# Stepwise Redesign of an Antibody Fv against a DUF4911 Protein

The target is a DUF4911 domain-containing protein from Caldilineaceae.

Target sequence: MSQGLNCRILVKQHLSDRWAEWFGGLHVQNLPTGEALLFGTVPDHAALYGVLTHMRDLDVQILSVDAIPVDLPEPHADLPAATAGR

Starting Fv, numbered sequentially along each chain: VH: EVQLVESGGGLVQPGGSLRLSCAASGYSIRDYIMNWVRQAPGKGLEWVGMIVPALGQTRYNQKFKDRFTISVDKSKNTLYLQMNSLRAEDTAVYYCAREDDGLSIDTRFYWGQGTLVTVSS VL: DIQMTQSPSSLSASVGDRVTITCRASKTIKKYLAWYQQKPGKAPKLLIYSASSLESGVPSRFSGSGSGTDFTLTISSLQPEDFATYYCQQDYSDPLTFGQGTKVEIK

The two are predicted to dock like this:
Amino acid sequence: MSQGLNCRILVKQHLSDRWAEWFGGLHVQNLPTGEALLFGTVPDHAALYGVLTHMRDLDVQILSVDAIPVDLPEPHADLPAATAGR
Amino acid sequence: EVQLVESGGGLVQPGGSLRLSCAASGYSIRDYIMNWVRQAPGKGLEWVGMIVPALGQTRYNQKFKDRFTISVDKSKNTLYLQMNSLRAEDTAVYYCAREDDGLSIDTRFYWGQGTLVTVSS
Amino acid sequence: DIQMTQSPSSLSASVGDRVTITCRASKTIKKYLAWYQQKPGKAPKLLIYSASSLESGVPSRFSGSGSGTDFTLTISSLQPEDFATYYCQQDYSDPLTFGQGTKVEIK
């Protein structure tokens, strides 16, 4: 059984949809208070670490990370609906 | 305070090569996405491509991918555009531009003054 | 690629006129749109970002509106220094693309 991660990552700045591919395809919700919440499912811990590494390398200030194991039904479940309509 | 100064433009024959420079001052180029944009005489603006110095990644307008290469020298705080196999239609003013908010939804270009490249026999 | 179409391509107007320039994207770009002003021999100058936000130092007679695919730049009372070419630009996805420009001329 494949274990994915349901993630919620809070960062200090707003993020453009233009960069979604660098953040694991996670949904981005820019909050009125100036932070951004990235959320959705990634396939494994390596994918999560990849997102966090990009954030570090781009000087994105991470405020919190929350990840809960979930069972994955299929690989496309790792690509949140943000890929539609682009 | 923040300044971008392009140089290296000039007259070149078709088929030739030219390297443009963009010297940045007032900030560290490694911290910002940097772009090249061109404008043919009497024409509109055309995005050439960009580099993310922190990731070492480039993206190009597909029109230029095989002939133009963007790079940075972080120690010289300088952005480069290498142009090969030049054609008459590459005649343009070339601008470098910094993205002021980088990853933000509020992308704002801060532009240099431009450097003219003329490709003619 | 997202194509940006400006209308009109050129216009003639008098000082004091209200001028409206439109920009249409071939796909939704949400509010990821900027307006630039360019005078001959000069680099473009940012006027409006995020469709409707006025850049610091830009006169309040400039305003922007729209979202999705249809956007408008308005100059409420045209001044002599506003005779220039105006460009819209999307920054939603690569390649970044510009409208073909709208030249505003004195009548």

All structures and binding outcomes here are predicted by computation, not measured.

## 1. Heavy-chain R59G

The first round removes the side chain of heavy-chain Arg59 in CDR-H2, whose contacts are unknown because the starting design cannot be placed reliably. The variant's predicted affinity probably stays level with the start, which remains the working design. Placement is still uncertain, so no contacts explain the result.

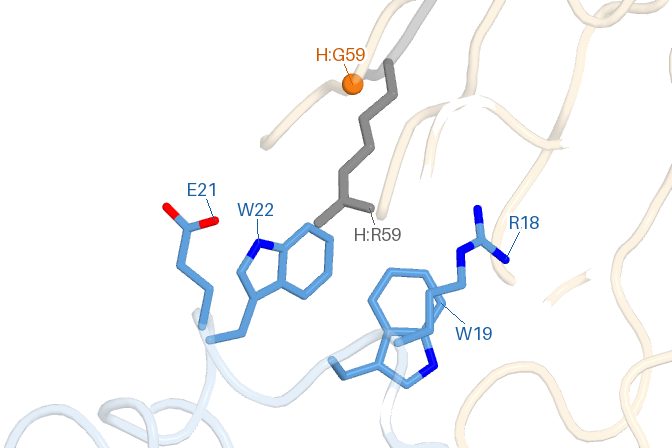
Heavy-chain R59G (old side chain gray, new orange) with target Arg18, Trp19, Glu21 and Trp22 (blue). These views use one predicted model apiece and draw its polar contacts as dashes; the text counts only contacts that most of the models share.

## 2. Heavy-chain R59K

R59K gives the same unplaced position a lysine. It seems from the model that this variant binds about as strongly as the working design. Lys59 forms a salt bridge with target Glu21, without evident benefit, and is not kept.

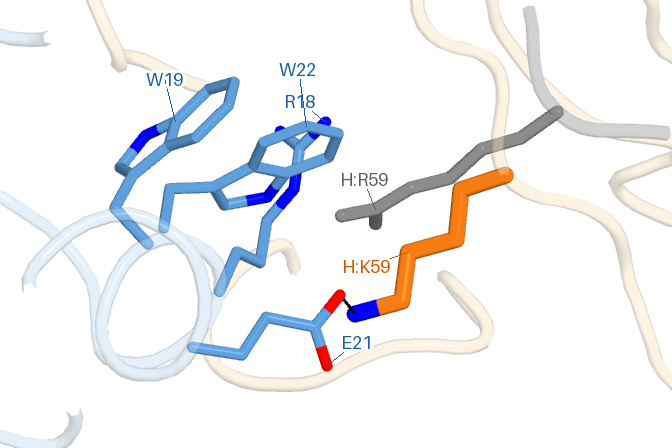
Heavy-chain R59K with target Arg18, Trp19, Glu21 and Trp22.

## 3. Heavy-chain L103I

Heavy-chain Leu103 in CDR-H3, also without known partners, becomes its isomer isoleucine. The sequence containing L103I is predicted to bind with essentially unchanged tightness. No dependable binding mode emerges, and leucine stays.

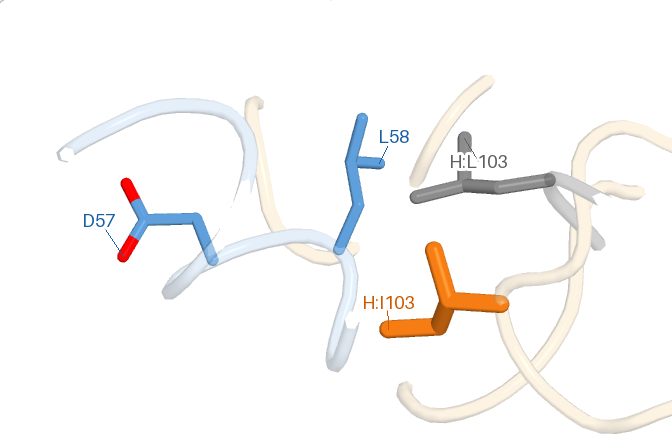
Heavy-chain L103I with target Asp57 and Leu58, the old binder superimposed on the new pose.

## 4. Heavy-chain T107F

T107F puts an aromatic ring at heavy-chain Thr107, a CDR-H3 residue with undetermined contacts. Predicted affinity probably rises, and the variant becomes the working design. The complex now has a credible arrangement, yet Phe107 only grazes target Arg18, so the benefit may be indirect, perhaps through loop shape.

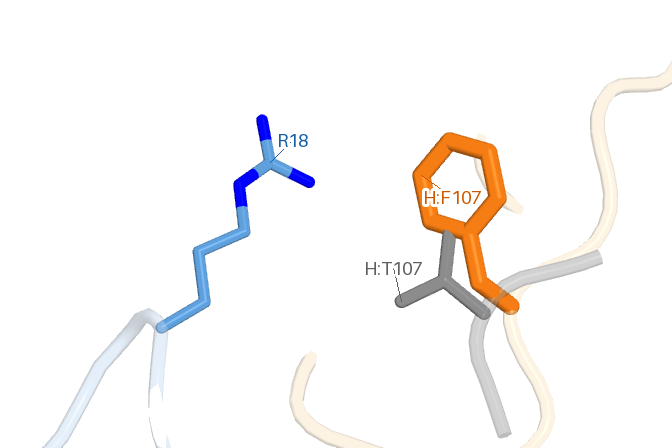
Heavy-chain T107F with target Arg18.

## 5. Light-chain Y92H and D94Y

Y92H and D94Y alter CDR-L3, where light-chain Tyr92 rests on target Asp17 and Asp94 forms a salt bridge with target Arg18. The variant seems, as modelled, to bind about as strongly as the working design, and neither replacement is kept. His92 retains the Asp17 contact and adds a backbone hydrogen bond with Arg18, while Tyr94 hydrogen-bonds to Arg18 and meets target Trp22. Heavy-chain contacts also shift, and gains may offset losses.

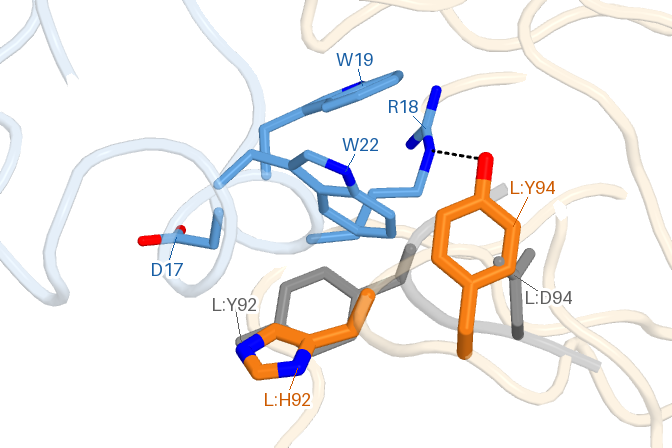
Light-chain Y92H and D94Y with target Asp17, Arg18, Trp19 and Trp22.

## 6. Light-chain D91Q

D91Q neutralizes light-chain Asp91 in CDR-L3, which only brushes target Ser16 and Arg18. This sequence is expected to bind with much the same tightness and is set aside. Gln91 remains at the fringe of Arg18, plausibly too peripheral to matter.

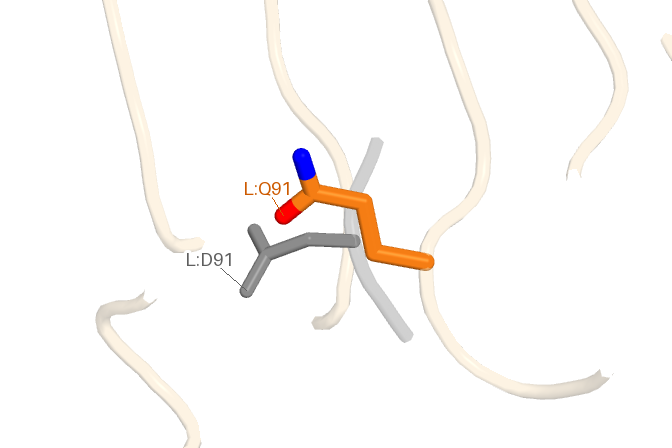
Light-chain D91Q, with no target residue near enough to draw.

## 7. Heavy-chain R59Q

Heavy-chain Arg59, now lying against target Trp19 and near the like charge of target Arg18, becomes glutamine. The variant's computed affinity probably sinks below that of the working design, so arginine stays. The complex loses its reliable placement, suggesting that in this background arginine's packing outweighs the repulsion.

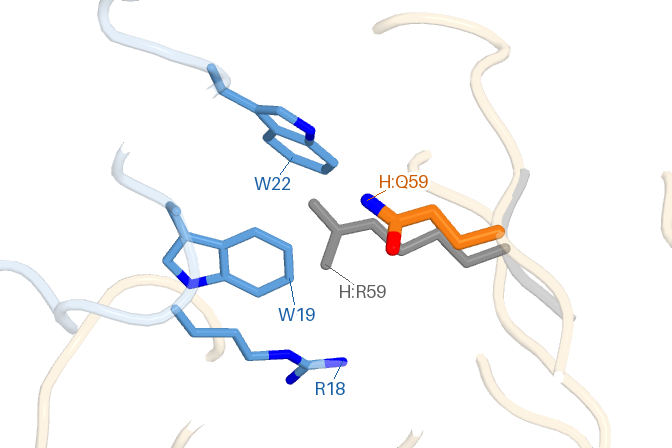
Heavy-chain R59Q with target Arg18, Trp19 and Trp22.

## 8. Heavy-chain M50Q

M50Q puts a polar amide where heavy-chain Met50 in CDR-H2 leans on target Trp19. It seems from the prediction that the variant binds far less strongly, and it is discarded. No trustworthy pose remains, but glutamine is presumably a poor substitute for a hydrophobic side chain beside an indole ring.

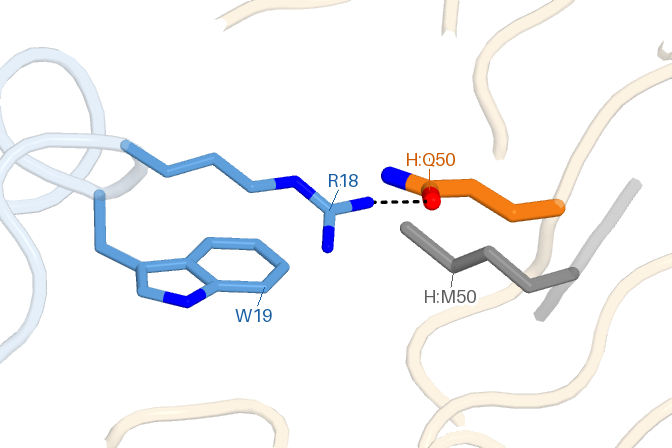
Heavy-chain M50Q with target Arg18 and Trp19.

## 9. Light-chain D94N

D94N converts light-chain Asp94, the salt-bridge partner of target Arg18, into its neutral amide. The sequence is predicted to bind more tightly and is carried forward. Asn94 hydrogen-bonds to Arg18, heavy-chain Met50 gains target Trp22, and heavy-chain Arg59 leaves target Arg18 and Trp19. A neutral partner apparently suffices here, and reduced repulsion between the arginines may help.

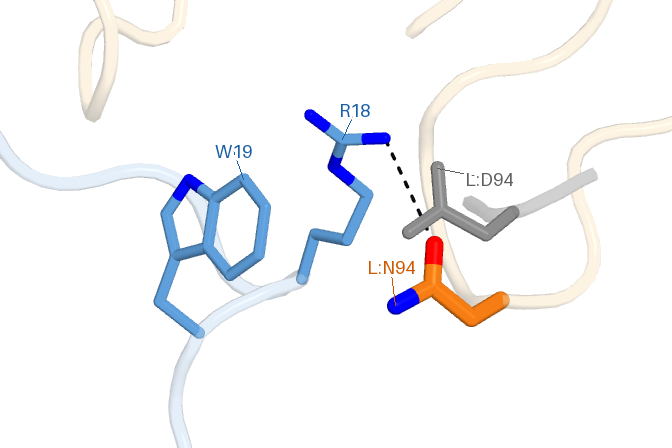
Light-chain D94N with target Arg18 and Trp19.

## 10. Heavy-chain I33V

I33V trims one carbon from heavy-chain Ile33 in CDR-H1, which sits against target Trp19. Modelled affinity probably rises, and the replacement joins the working design. Val33 still touches Trp19, while heavy-chain Leu55 loses target Asp57. The smaller residue may fit better, although the contacts do not explain the gain.

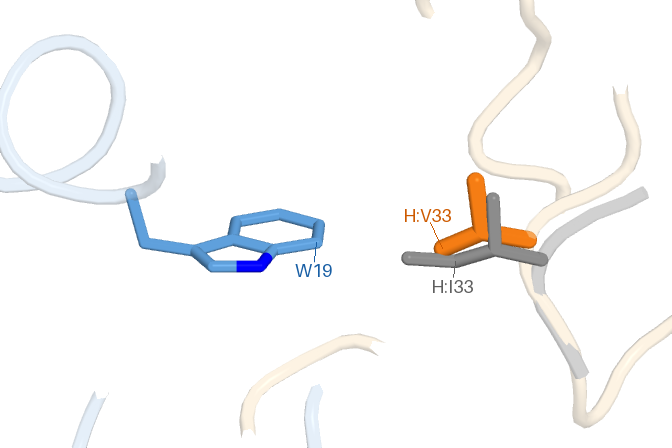
Heavy-chain I33V with target Trp19.

## 11. Heavy-chain L55R

L55R introduces charge at heavy-chain Leu55 in CDR-H2, nestled among target Trp22, His54 and Leu58. The variant seems, by computation, to bind less strongly than the working design and is dropped. Arg55 forms a salt bridge with target Asp57 but approaches target Arg56. That repulsion and the lost hydrophobic packing likely outweigh the new pairing.

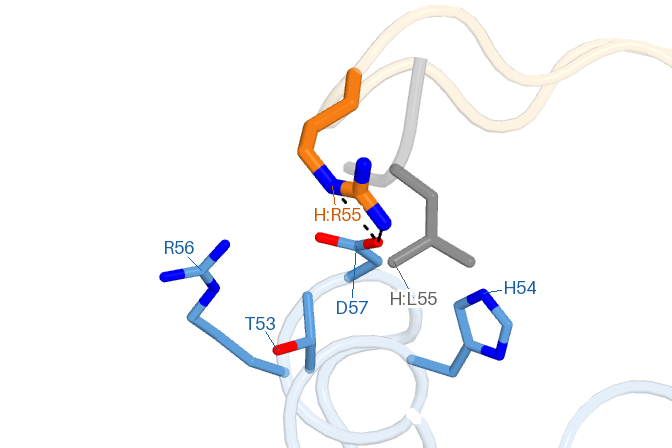
Heavy-chain L55R with target Thr53, His54, Arg56 and Asp57, the old binder superimposed on the new pose.

## 12. Heavy-chain Q57E and S104Y

This round combines Q57E in CDR-H2 with S104Y in CDR-H3. Heavy-chain Gln57 hydrogen-bonds to target Trp22, and heavy-chain Ser104 scarcely reaches target Ser16. The sequence containing both is predicted to bind more tightly, and both are kept. Glu57 hydrogen-bonds to target Trp22 and His54, Tyr104 covers target Gln13 and Leu15, and heavy-chain Ile105 gains target His14. Either replacement, or both, could be responsible.

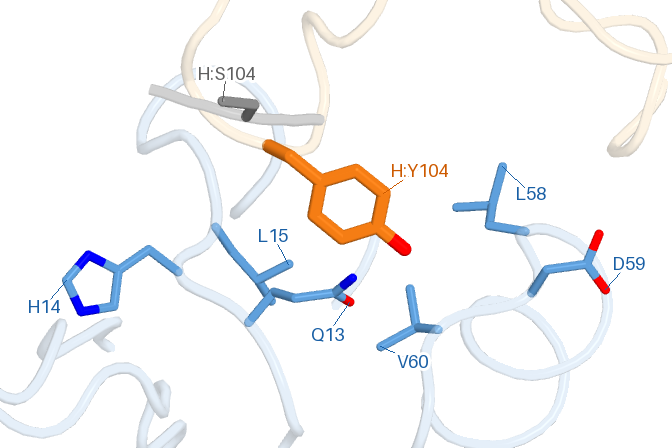
Heavy-chain S104Y with target Gln13, His14, Leu15, Leu58, Asp59 and Val60.

## 13. Heavy-chain L55R

L55R is tried in the updated background, where heavy-chain Leu55 touches target Trp22, His54, Asp57 and Leu58. Predicted affinity probably falls below that of the working design, so leucine remains. Arg55 again pairs with target Asp57 beside target Arg56, and heavy-chain Glu57 loses its bond to Trp22. The repetition suggests that this site prefers hydrophobic packing.

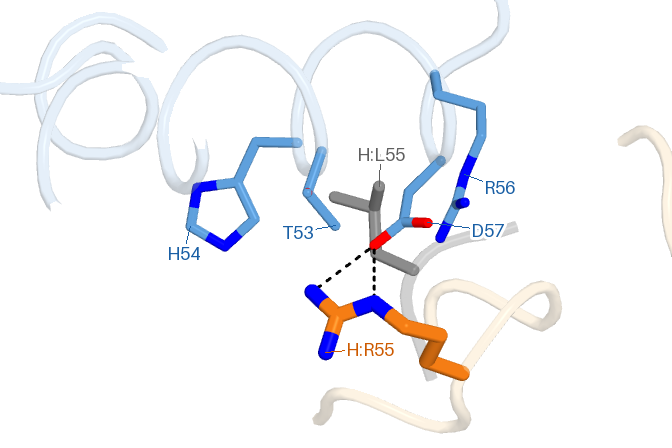
Heavy-chain L55R with target Thr53, His54, Arg56 and Asp57, the old binder overlaid on the new pose.

## 14. Heavy-chain E57G and G102P

E57G removes the heavy-chain side chain bonded to target Trp22 and His54, while G102P stiffens CDR-H3 where glycine skims target Ser16 and Trp19. It seems from the model that the variant binds far less strongly, and neither replacement is retained. Pro102 gains packing and a backbone hydrogen bond with Trp19, but Gly57 hardly reaches Trp22, and heavy-chain Ile105 loses target Leu15. The missing glutamate bonds are a plausible cause, though proline may also contribute.

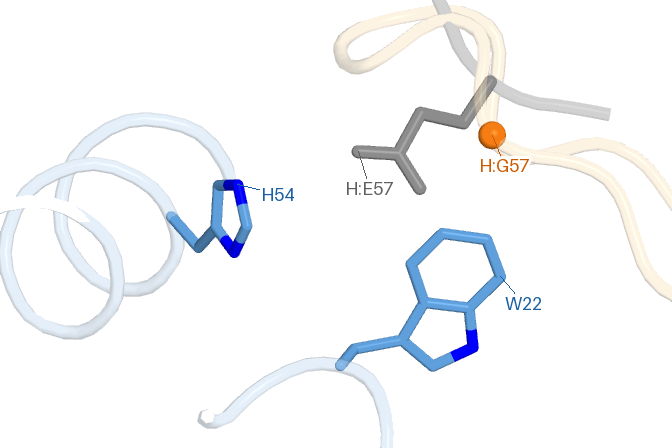
Heavy-chain E57G with target Trp22 and His54.

## 15. Light-chain N94D

N94D restores aspartate at light-chain Asn94, which lies against target Arg18 and hydrogen-bonds to it. The sequence is predicted to bind much more loosely, so asparagine stays. Asp94 regains the salt bridge but now sits near target Glu21, while heavy-chain Leu103 and Ile105 lose target Leu15. Repulsion between the acids may help explain why the amide fares better in both backgrounds.

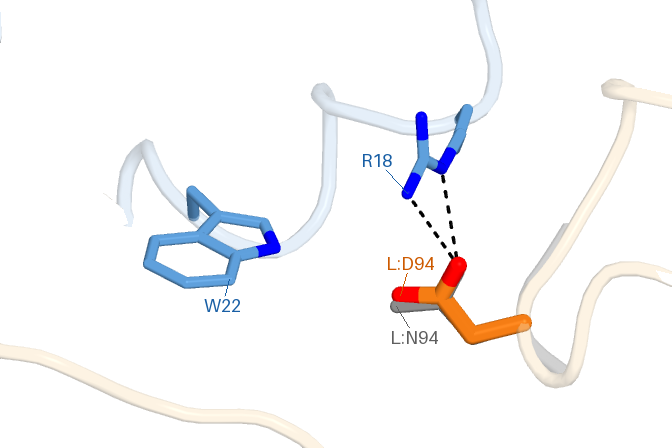
Light-chain N94D with target Arg18 and Trp22.

## 16. Heavy-chain A54K

A54K lengthens heavy-chain Ala54 in CDR-H2, which makes only glancing contact with target Asp57 and Leu58. The variant's computed affinity probably rises, and it becomes the working design. Lys54 lies along Leu58 and forms a salt bridge with target Asp59. It likely helps by adding a charge pair where little packing is sacrificed.

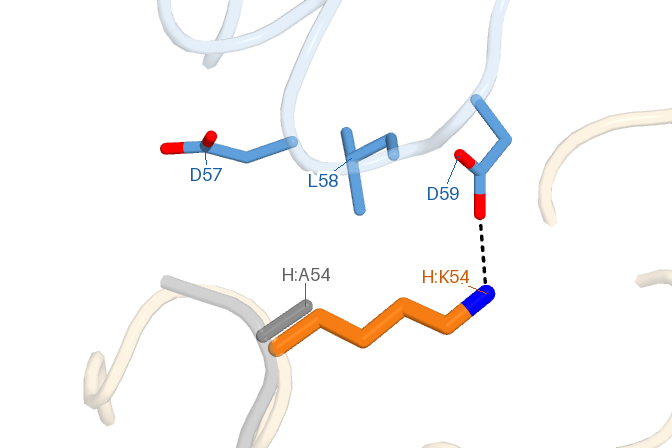
Heavy-chain A54K with target Asp57, Leu58 and Asp59.

## 17. Light-chain L96R

Light-chain Leu96 in CDR-L3, which rests against target Arg18, becomes arginine. The L96R variant seems, as modelled, to bind far less strongly and is rejected. Arg96 brings positive charge close to Arg18, and light-chain Tyr92 loses its hold on target Asp17 and Arg18. Repulsion probably unsettles this region, despite new contacts from light-chain Tyr32.

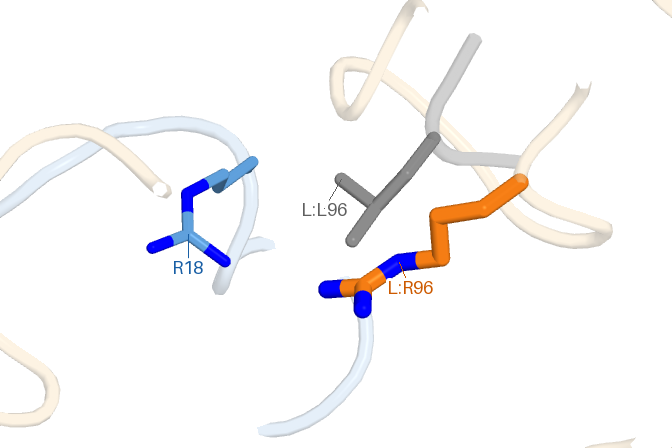
Light-chain L96R with target Arg18.

## 18. Light-chain S93N

S93N enlarges light-chain Ser93 in CDR-L3, at the margin of target Arg18. The sequence is expected to bind with about the same tightness, and serine stays. Asn93 is equally marginal, which may explain the indifference.

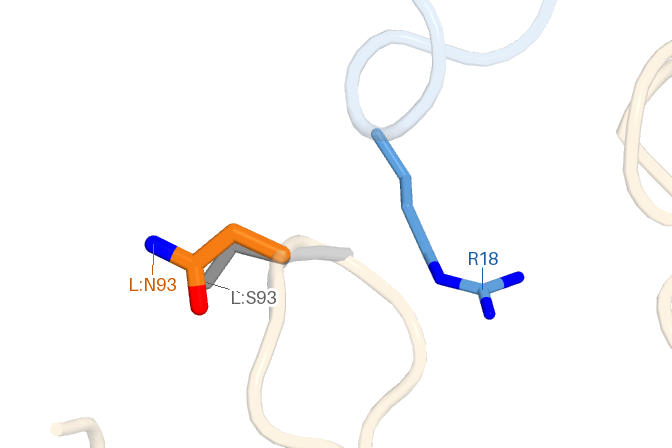
Light-chain S93N with target Arg18.

## The final design and the target's preferences

The best design comes from round 16 and carries heavy-chain I33V, A54K, Q57E, S104Y and T107F with light-chain D94N. It is predicted to bind far better than the start, through a confidently modelled interface.

Final sequence: VH: EVQLVESGGGLVQPGGSLRLSCAASGYSIRDYVMNWVRQAPGKGLEWVGMIVPKLGETRYNQKFKDRFTISVDKSKNTLYLQMNSLRAEDTAVYYCAREDDGLYIDFRFYWGQGTLVTVSS VL: DIQMTQSPSSLSASVGDRVTITCRASKTIKKYLAWYQQKPGKAPKLLIYSASSLESGVPSRFSGSGSGTDFTLTISSLQPEDFATYYCQQDYSNPLTFGQGTKVEIK

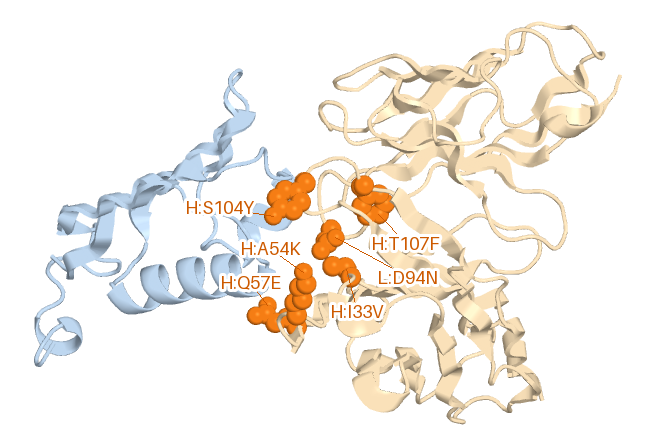
The final complex, with the target pale blue, the binder pale orange and side chains that differ from the start as orange spheres.

The predictions favor a hydrophobic surface against target Trp19 and Trp22, supplied by heavy-chain Val33, Met50, Val52, Leu55 and Leu103. Beside it, they favor heavy-chain Lys54 reaching target Asp59, and the jointly tested pair of heavy-chain Glu57, bonding to target Trp22 and His54, and Tyr104, covering target Gln13 and Leu15. Heavy-chain Phe107 is favored despite little direct contact.

Target Arg18 pairs with heavy-chain Glu99 in the model, but appears to prefer neutral neighbors at light-chain positions 94 and 96: a small amide and a leucine, respectively. Light-chain Lys30, Tyr32 and Tyr92 hold the adjacent target Asp17.

The predictions disfavor glutamine at heavy-chain 50 or 59, the heavy-chain combination of E57G and G102P, and new charges beside like charges, as with heavy-chain Arg55 or light-chain Asp94 and Arg96. A new salt bridge appears worthwhile only where it preserves packing and suits the surrounding charges.